Researcher: The target is shikimate kinase from Sporolactobacillus laevolacticus: MVHVNGPNKNSFTAMASLKQAFQSHNIVLIGMPGSGKTTLAKLLSEHMTRQVVDTDVVITQNYGDIPSLFTVSEDHFRKIETEVIRKASLAHGTIIATGGGAVTRPENMDYLARRGIVFFIDRPIELLYQEVEIKDRPLLTDNRDHILELYNQRLPLYRQFSHHTINNCGTKKEAVDQFVAILKEKYGLQNNQ

The starting minibinder is: MAEEFAAMIREIKGPDLDIEAVESEDGRSVAAEVRNADGELLFEASYDLDEQEAIVRPPYPRR

Modelled complex:
């Protein structure tokens, strides 16, 4: 039995919303501090003519200096981070870059994945170490151990919560080309989409 | 509601899709799994009647 239900406005609203959902996924970048998330987000935004929301910038602008928020407690910072992520996730067609620890709260990733395609920006640990070694000699050993510890703790989470991995081990252009290829091949997204 | 949702997906994405759509128990939402002819899950879609919002996402990789 063919069943014509509801007013035409409900069917029109559903179709319009569905078309938007297929065409306007957010692009979410996760990964370690120093993985290149901020730089790649900017380059990708220029390539696709999309806005960027950096959640750490939003936190700083609206709540204050991140180290100061951590001084209250890590839980205090993470609650603020979750609210900022929740609001950012409601956007359409936006590039969202997150802090390295966002993956430690699964509800953050649930918000982000609802409308977003999540990309793990992976960078070889040796390249992360090289940036640290340029600055200081004694602190580099302590920083290396800390970076390695965070990487080992978080890598399973970055893999668990991402749809795709971008290998940021070469040029910036090579990384952007990986993004563009995946977006086109898997999601039908092109320049200015 | 489920058949209508599947028809909308086919109109947007084309006809060669295997779509399994299910209305929620309370009738407030519909969800669909959309597969290609080879059985590969391409995306999950849903629509909430009260929020008037569609969500489309690729399947989450699980480990």
């Amino acid at each position: 039995m063919v069943h014509v239900n509801g007013p035409n406005k409900n069917s029109f609203t559903a179709m319009a919303s569905l078309k938007q959902a297929f065409q306007s996924h957010n692009i979410v970048l996760i990964g370690m501090p120093g993985s290149g998330k901020t730089t790649l987000a900017k380059l990708l935004s220029e390539h696709m003519t999309r806005q960027v929301v950096d959640t750490d910038v939003v936190i700083t602008q609206n709540y204050g200096d991140i180290p100061s928020l951590f001084t209250v407690s890590e839980d205090h910072f993470r609650k603020i981070e979750t609210e900022v992520i929740r609001k950012a996730s409601l956007a359409h067609g936006t590039i969202i870059a997150t802090g390295g620890g966002a993956v430690t709260r699964p509800e953050n990733m649930d918000y982000l994945a609802r409308r977003g395609i999540v990309f793990f920006i992976d960078r070889p640990i040796e390249l992360l170490y090289q940036e640290v070694e340029i600055k200081d000699r004694p602190l580099l050993t302590d920083n290396r151990d800390h970076i390695l510890e965070l990487y080992n703790q978080r890598l399973p989470l970055y893999r668990q919560f991402s749809h795709h991995t971008i290998n940021n081990c070469g040029t910036k252009k090579e990384a952007v080309d990986q993004f563009v290829a995946i977006l086109k091949e898997k999601y039908g997204l092109q320049n200015n989409q | 509601m489920a058949e209508e949702f599947a028809a909308m997906i086919r109109e947007i994405k084309g006809p060669d899709l295997d779509i399994e759509a299910v209305e929620s128990e309370d009738g407030r939402s519909v969800a669909a799994e959309v597969r290609n002819a080879d059985g590969e899950l391409l995306f999950e879609a849903s629509y909430d009647l009260d929020e008037q919002e569609a969500i489309v996402r690729p399947p989450y990789p699980r480990r």

Modeller: All structures and effects on binding here are computed, not measured.

Researcher: Met8, in the binder's first helix, rests against the target's Ser11, Ala14 and Met15. M8V would impair recognition of the target. True?

Modeller: True, predicted recognition is impaired, so the starting design remains our reference. The variant has no reliable modelled placement, leaving its contacts unknown. Valine may be too short for this patch, and it suits helices less well.

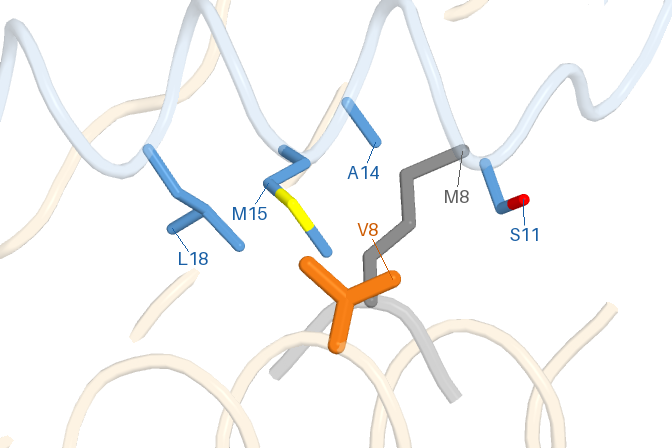
M8V near target Ser11, Ala14, Met15 and Leu18, with the old side chain gray, the new one orange and target residues blue. These views use one predicted model apiece and draw its polar contacts as dashes; only those that persist from model to model count as bonds in the text.

Researcher: Glu53, on the binder's fourth strand, forms a salt bridge with target Arg115. Is binding lost with E53D?

Modeller: No, predicted binding is preserved. Aspartate pairs with both target Arg114 and Arg115, but to no clear benefit, suggesting that either acid serves. The reference keeps glutamate.

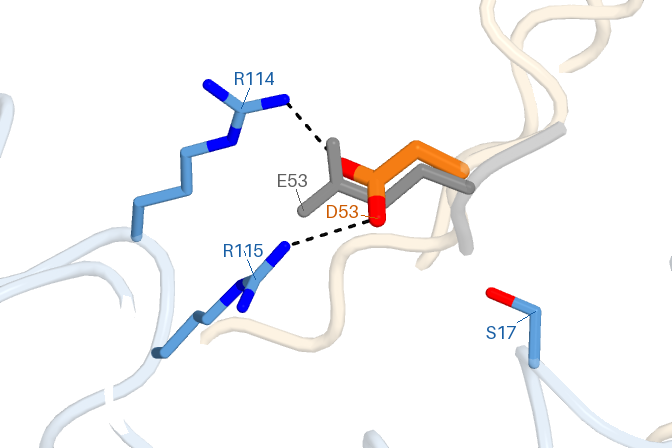
E53D with target Ser17, Arg114 and Arg115.

Researcher: The binder's Lys13, in the first helix, and Phe43, on the third strand, both touch target Phe22. Tell me if K13L+F43Y compromises binding.

Modeller: Yes, predicted binding is compromised, and neither substitution is kept. No dependable bound arrangement emerges. The packing around target Phe22 may be disturbed, but the blame cannot be assigned to either change alone.

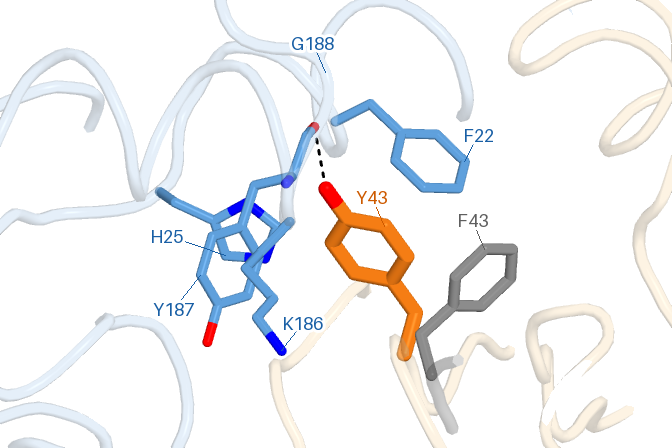
F43Y with target Phe22, His25 and Tyr187.

Researcher: Binder Arg57, on the fourth strand, grazes target His25, Ala113 and Arg114. In the following loop, binder Tyr60 lies against target Ala113, Phe161 and His163 and hydrogen-bonds to the Phe161 backbone. Does R57S+Y60F enhance binding?

Modeller: Yes, it enhances predicted binding and becomes the reference. Ser57 hydrogen-bonds to the backbone of target Arg114, while Phe60 nestles among target Ala113, Val118, Phe161, Ser162 and His163. Binder Pro58 gains a backbone hydrogen bond to target His163, and binder Pro61 leaves target Ser162. A smaller residue at 57 and a ring without its hydroxyl may let this segment sit closer, though their contributions cannot be separated.

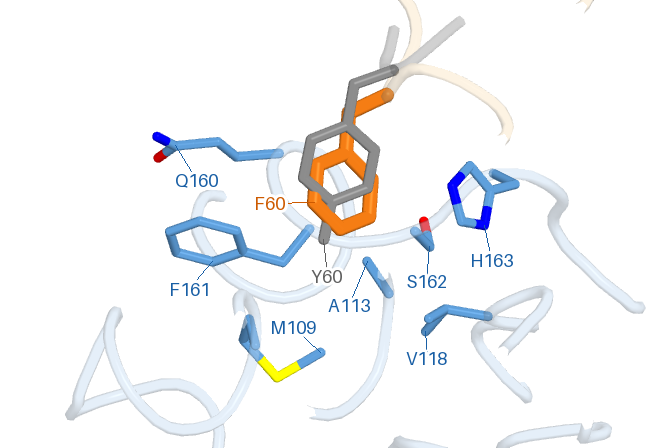
Y60F with target Ala113, Val118, Phe161, Ser162 and His163.

Researcher: Ile55, on the binder's fourth strand, leans on target Arg114. I55Q would impair recognition. True?

Modeller: True, predicted recognition is severely impaired, so isoleucine stays. Glutamine only brushes target Ala21 and Arg114. Binder Phe60 loses target Val118, Ser162 and His163, although the prolines beside it pick up contacts. Isoleucine probably supports the strand and loop by covering the nonpolar part of the arginine side chain.

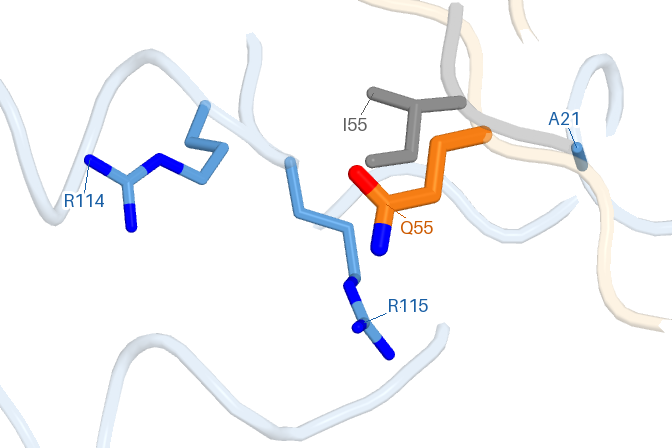
I55Q with target Ala21, Arg114 and Arg115.

Researcher: Arg62, in the binder's terminal loop, has no lasting contact with the target. Is binding lost with R62H?

Modeller: No, binding is predicted to improve, and this variant becomes the reference. Histidine makes no lasting contact either, and binder Pro58 stops packing against target His163. The contacts do not explain the gain.

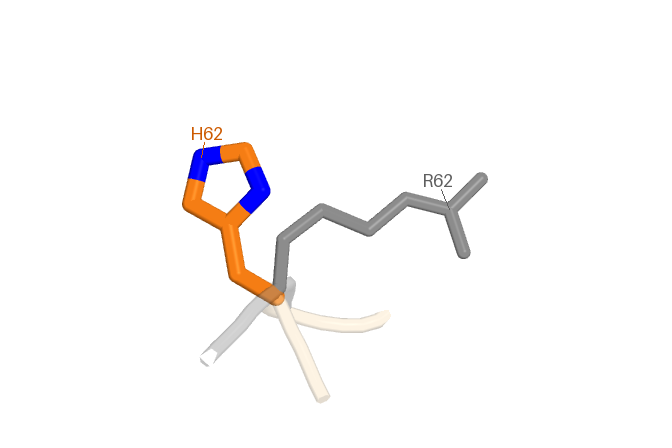
R62H, with no target residue near enough to draw.

Researcher: Next door in that loop, binder Pro61 touches target His163. Tell me if P61F compromises binding.

Modeller: Yes, modelled binding is badly compromised, and proline stays. Phenylalanine reaches target Met109, Ala113, Val118, Phe161, Ser162 and His163, but the binder shifts. Its Glu53 loses the salt bridge to target Arg115, and its Ile55 and Ser57 lose their hold on target Arg114. The new ring seems to compete for the patch used by binder Phe60, pulling the strand out of place.

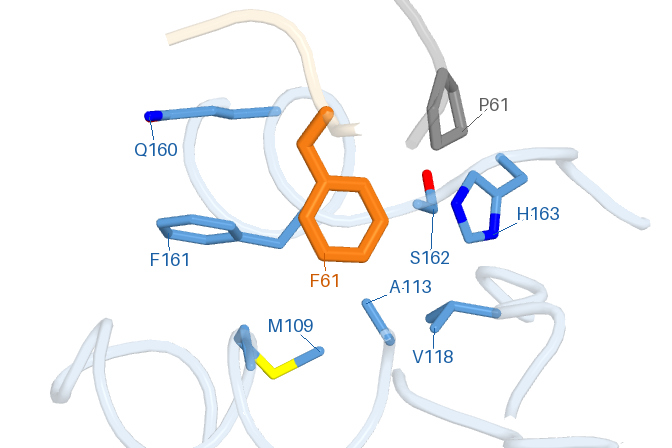
P61F with target Met109, Ala113, Val118, Phe161 and His163, the old binder overlaid on the new pose.

Researcher: Tyr47, on the binder's third strand, covers target Ala14. Does the Y47V variant enhance binding?

Modeller: No, it sharply reduces predicted binding and is dropped. Valine scarcely reaches target Ala14. Some contacts appear elsewhere, but binder Met8 loses target Ser11, and binder Glu11 loses target Met15. Valine is probably too small to span the gap to the target helix.

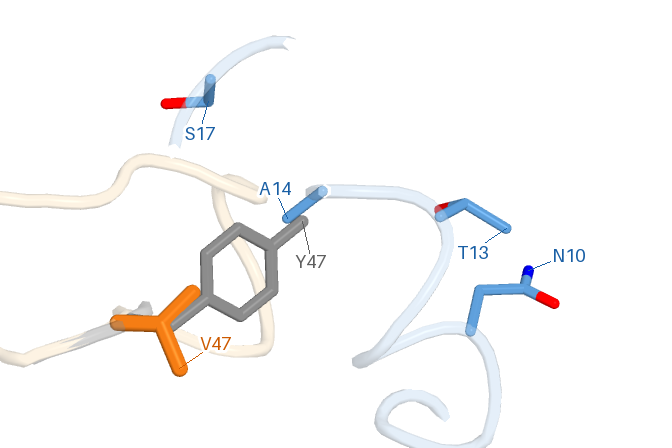
Y47V with target Asn10, Thr13, Ala14 and Ser17.

Researcher: Phe5, in the binder's first helix, presses on target Leu18. F5A would impair recognition. True?

Modeller: True, the predicted loss is large, so phenylalanine stays. The binder repositions, bringing its Ala5 and Glu4 against target Met15, while its Met8 abandons target Ser11, Ala14 and Met15 for Leu18 and Lys19. The large ring likely holds the two helices in register.

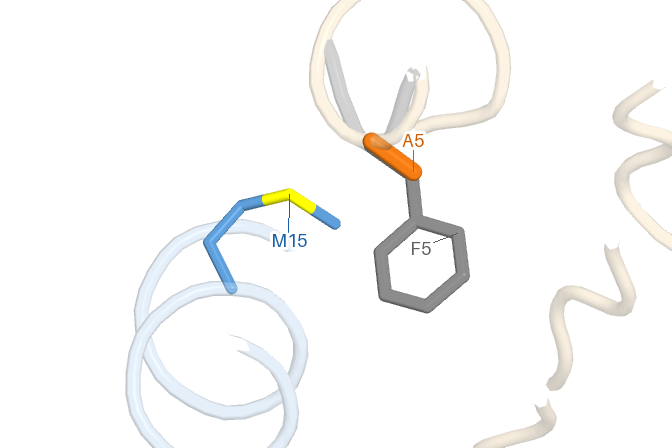
F5A with target Met15, the old binder overlaid on the new pose.

Researcher: On the binder's fourth strand, Gln52 touches target Thr13, and Val56 meets target Ala21, Phe22 and His25, with a backbone hydrogen bond to that histidine. Is binding lost with Q52I+V56I?

Modeller: Yes, predicted binding declines, and the reference stands. Ile56 retains valine's contacts, whereas Ile52 only skims target Thr13 and Ser17. Added packing elsewhere does not compensate. Looser contact at 52 or crowding at 56 could be responsible, but the pair cannot tell us which.

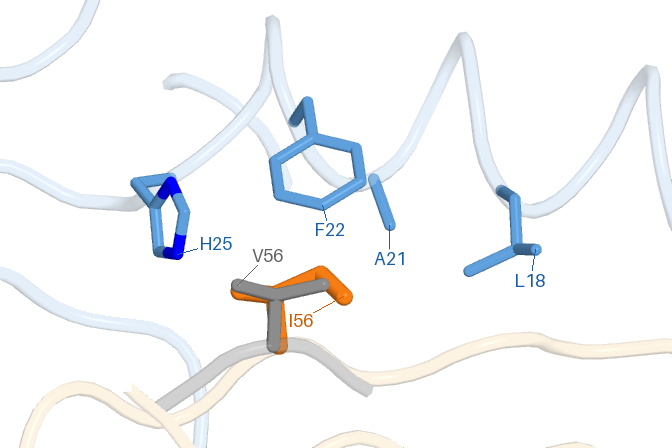
V56I with target Leu18, Ala21, Phe22 and His25.

Researcher: Pro58, in the binder's terminal loop, touches target Tyr187 and makes a backbone hydrogen bond to target His163. Tell me if P58Y compromises binding.

Modeller: It doesn't; it greatly strengthens predicted binding, and this variant is now the reference. Tyrosine keeps those interactions and also reaches target His25 and Ile117. Binder Ile55, Ser57 and Phe60 gain packing with target Arg115, Arg114 and Met109, respectively. The ring appears to fill space that proline leaves empty without dislodging its neighbours.

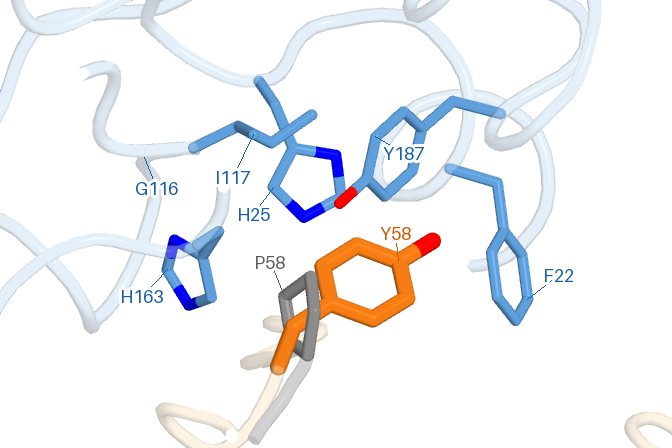
P58Y with target His25, Ile117, His163 and Tyr187.

Researcher: Binder Tyr47 now lies against target Ala14 and Ser17. Does the Y47L variant enhance binding?

Modeller: No, predicted binding is essentially unaltered, so tyrosine stays. Leucine holds target Ala14, and binder Gln52 gains contact with target Asn10. An aromatic ring seems unnecessary if the side chain reaches far enough.

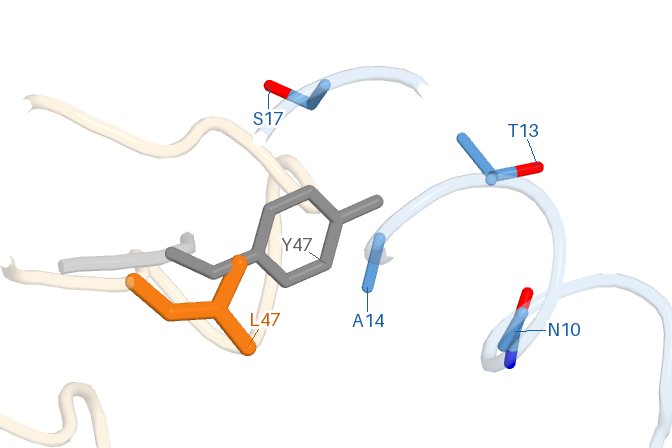
Y47L with target Asn10, Thr13, Ala14 and Ser17.

Researcher: Leu49, in a binder loop, touches target Asn10. L49I would impair recognition. True?

Modeller: Not true; predicted recognition stays steady, and the reference is unchanged. Isoleucine has no persistent target contact, which suggests that touching target Asn10 is worth little.

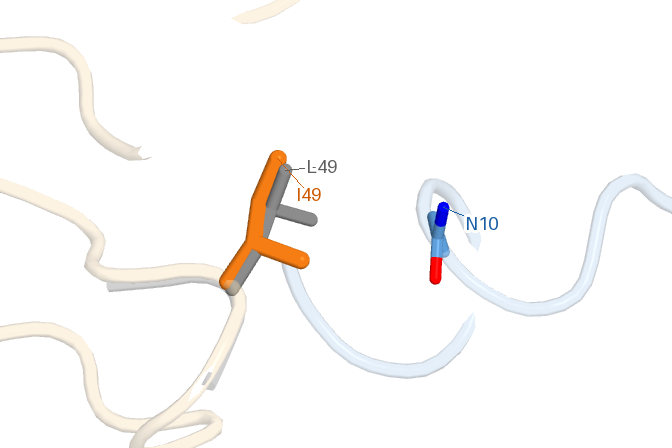
L49I with target Asn10.

Researcher: Is binding lost with L49A, which trims that same leucine beside target Asn10 to a methyl group?

Modeller: No, it's preserved in the prediction, though alanine makes no stable contact. This position looks peripheral. With nothing gained, the reference keeps leucine.

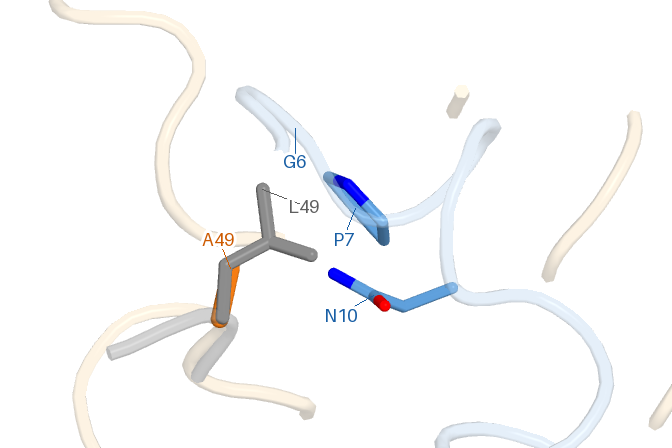
L49A with target Gly6, Pro7 and Asn10.

Researcher: Glu11, in the binder's first helix, rests on target Met15. Tell me if E11D compromises binding.

Modeller: No, computed binding is intact, and the reference stands. Aspartate still touches target Met15, so the exact length of this side chain seems unimportant.

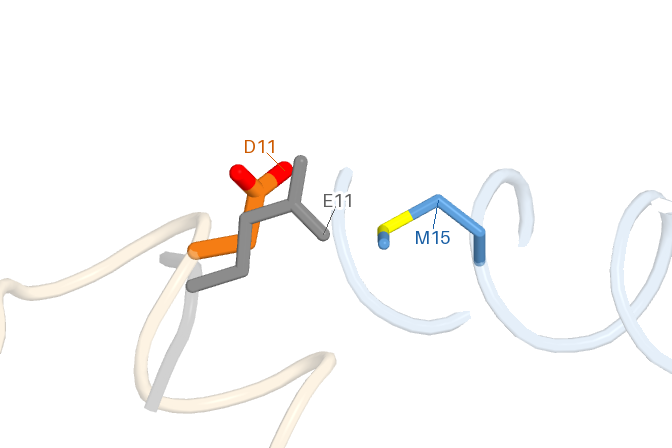
E11D with target Met15.

Researcher: Binder Phe43 meets target Phe22 from the third strand. Does the F43V variant enhance binding?

Modeller: No, it reduces predicted binding and is not kept. Valine still touches target Phe22, but presumably buries less of it than a broad aromatic ring does.

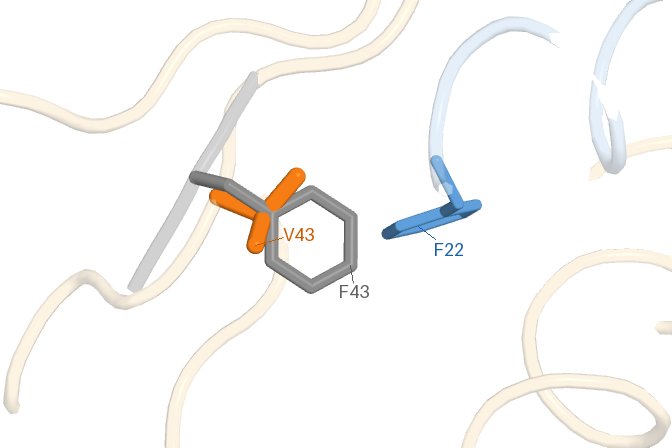
F43V with target Phe22.

Researcher: Returning to binder Tyr47, against target Ala14 and Ser17: Y47I would impair recognition. True?

Modeller: Not true; recognition is expected to hold steady, and tyrosine remains. Isoleucine keeps target Ala14, and binder Gln52 gains a backbone hydrogen bond to target Ser17. Isoleucine branches near the backbone just as valine does, so reach is the likelier explanation for valine's loss, although that variant comes from an earlier reference.

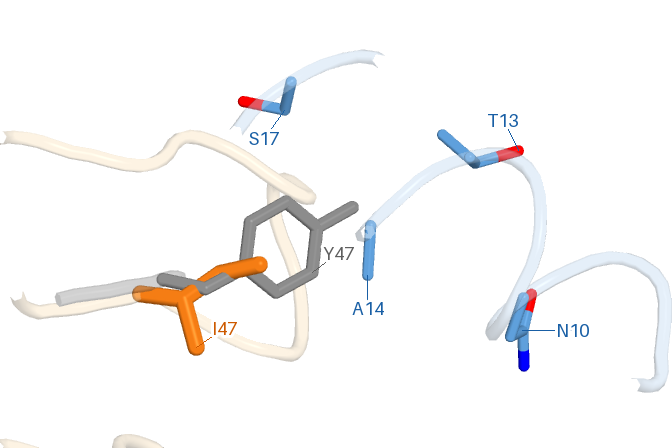
Y47I with target Asn10, Thr13, Ala14 and Ser17.

Researcher: Binder Met8 contacts target Ser11, Ala14 and Met15, and binder Ile55 lies along target Arg114 and Arg115. Is binding lost with M8T+I55D?

Modeller: Yes, predicted binding declines, and the pair is dropped. Thr8 touches target Met15 and Leu18, Asp55 forms salt bridges with both arginines, and binder Glu53 hydrogen-bonds to target His92. However, hydrogen bonds vanish between binder Glu4 and target Ser11, and between binder Ser57 and the target Arg114 backbone. Charge pairing may not repay the lost packing, but neither substitution is tested alone.

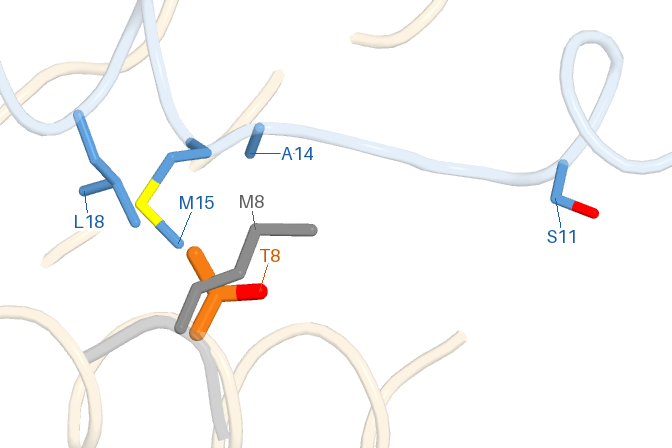
M8T with target Ser11, Ala14, Met15 and Leu18.

Researcher: Which design is best overall?

Modeller: The one carrying R57S+P58Y+Y60F+R62H. Its interface is confidently modelled, and its predicted binding is far better than that of the starting design: MAEEFAAMIREIKGPDLDIEAVESEDGRSVAAEVRNADGELLFEASYDLDEQEAIVSYPFPHR

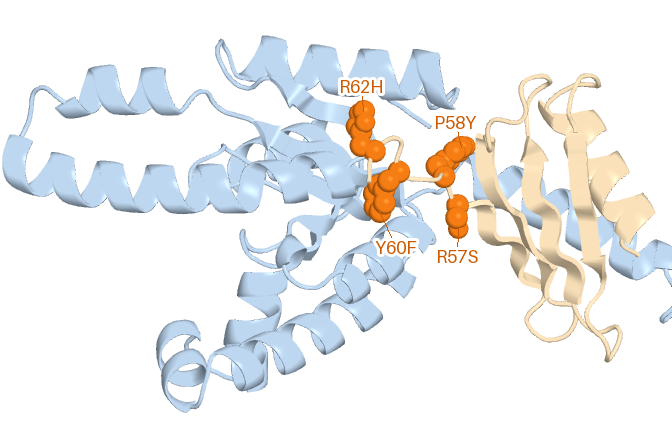
The final complex, with the target pale blue, the binder pale orange and side chains that differ from the start as orange spheres.

Researcher: What does this target want from a binder?

Modeller: The predictions favor large nonpolar side chains along the target helix bearing Ala14, Met15, Leu18 and Phe22. The binder supplies Phe5, Met8 and Phe43, plus tyrosine, leucine or isoleucine at 47. Its fourth strand adds backbone hydrogen bonds from Ala54 and Val56 to target Ser17 and His25. Facing target Arg114 and Arg115, the favored strand has an acid at 53, nonpolar Ile55 and small, polar Ser57.

In the binder's loop, they favor Tyr58 against target His25, Ile117 and Tyr187, and Phe60 against the patch around target Val118 and Phe161, though Phe60 is only assessed together with Ser57. Binder His62 is favored for no evident structural reason, while positions 11 and 49 tolerate the changes tried.

They argue against shrinking binder residues 5, 8 or 43, and against valine at 47, glutamine at 55 or a bulky ring at 61. New contacts seem to help most when the existing ones stay in place.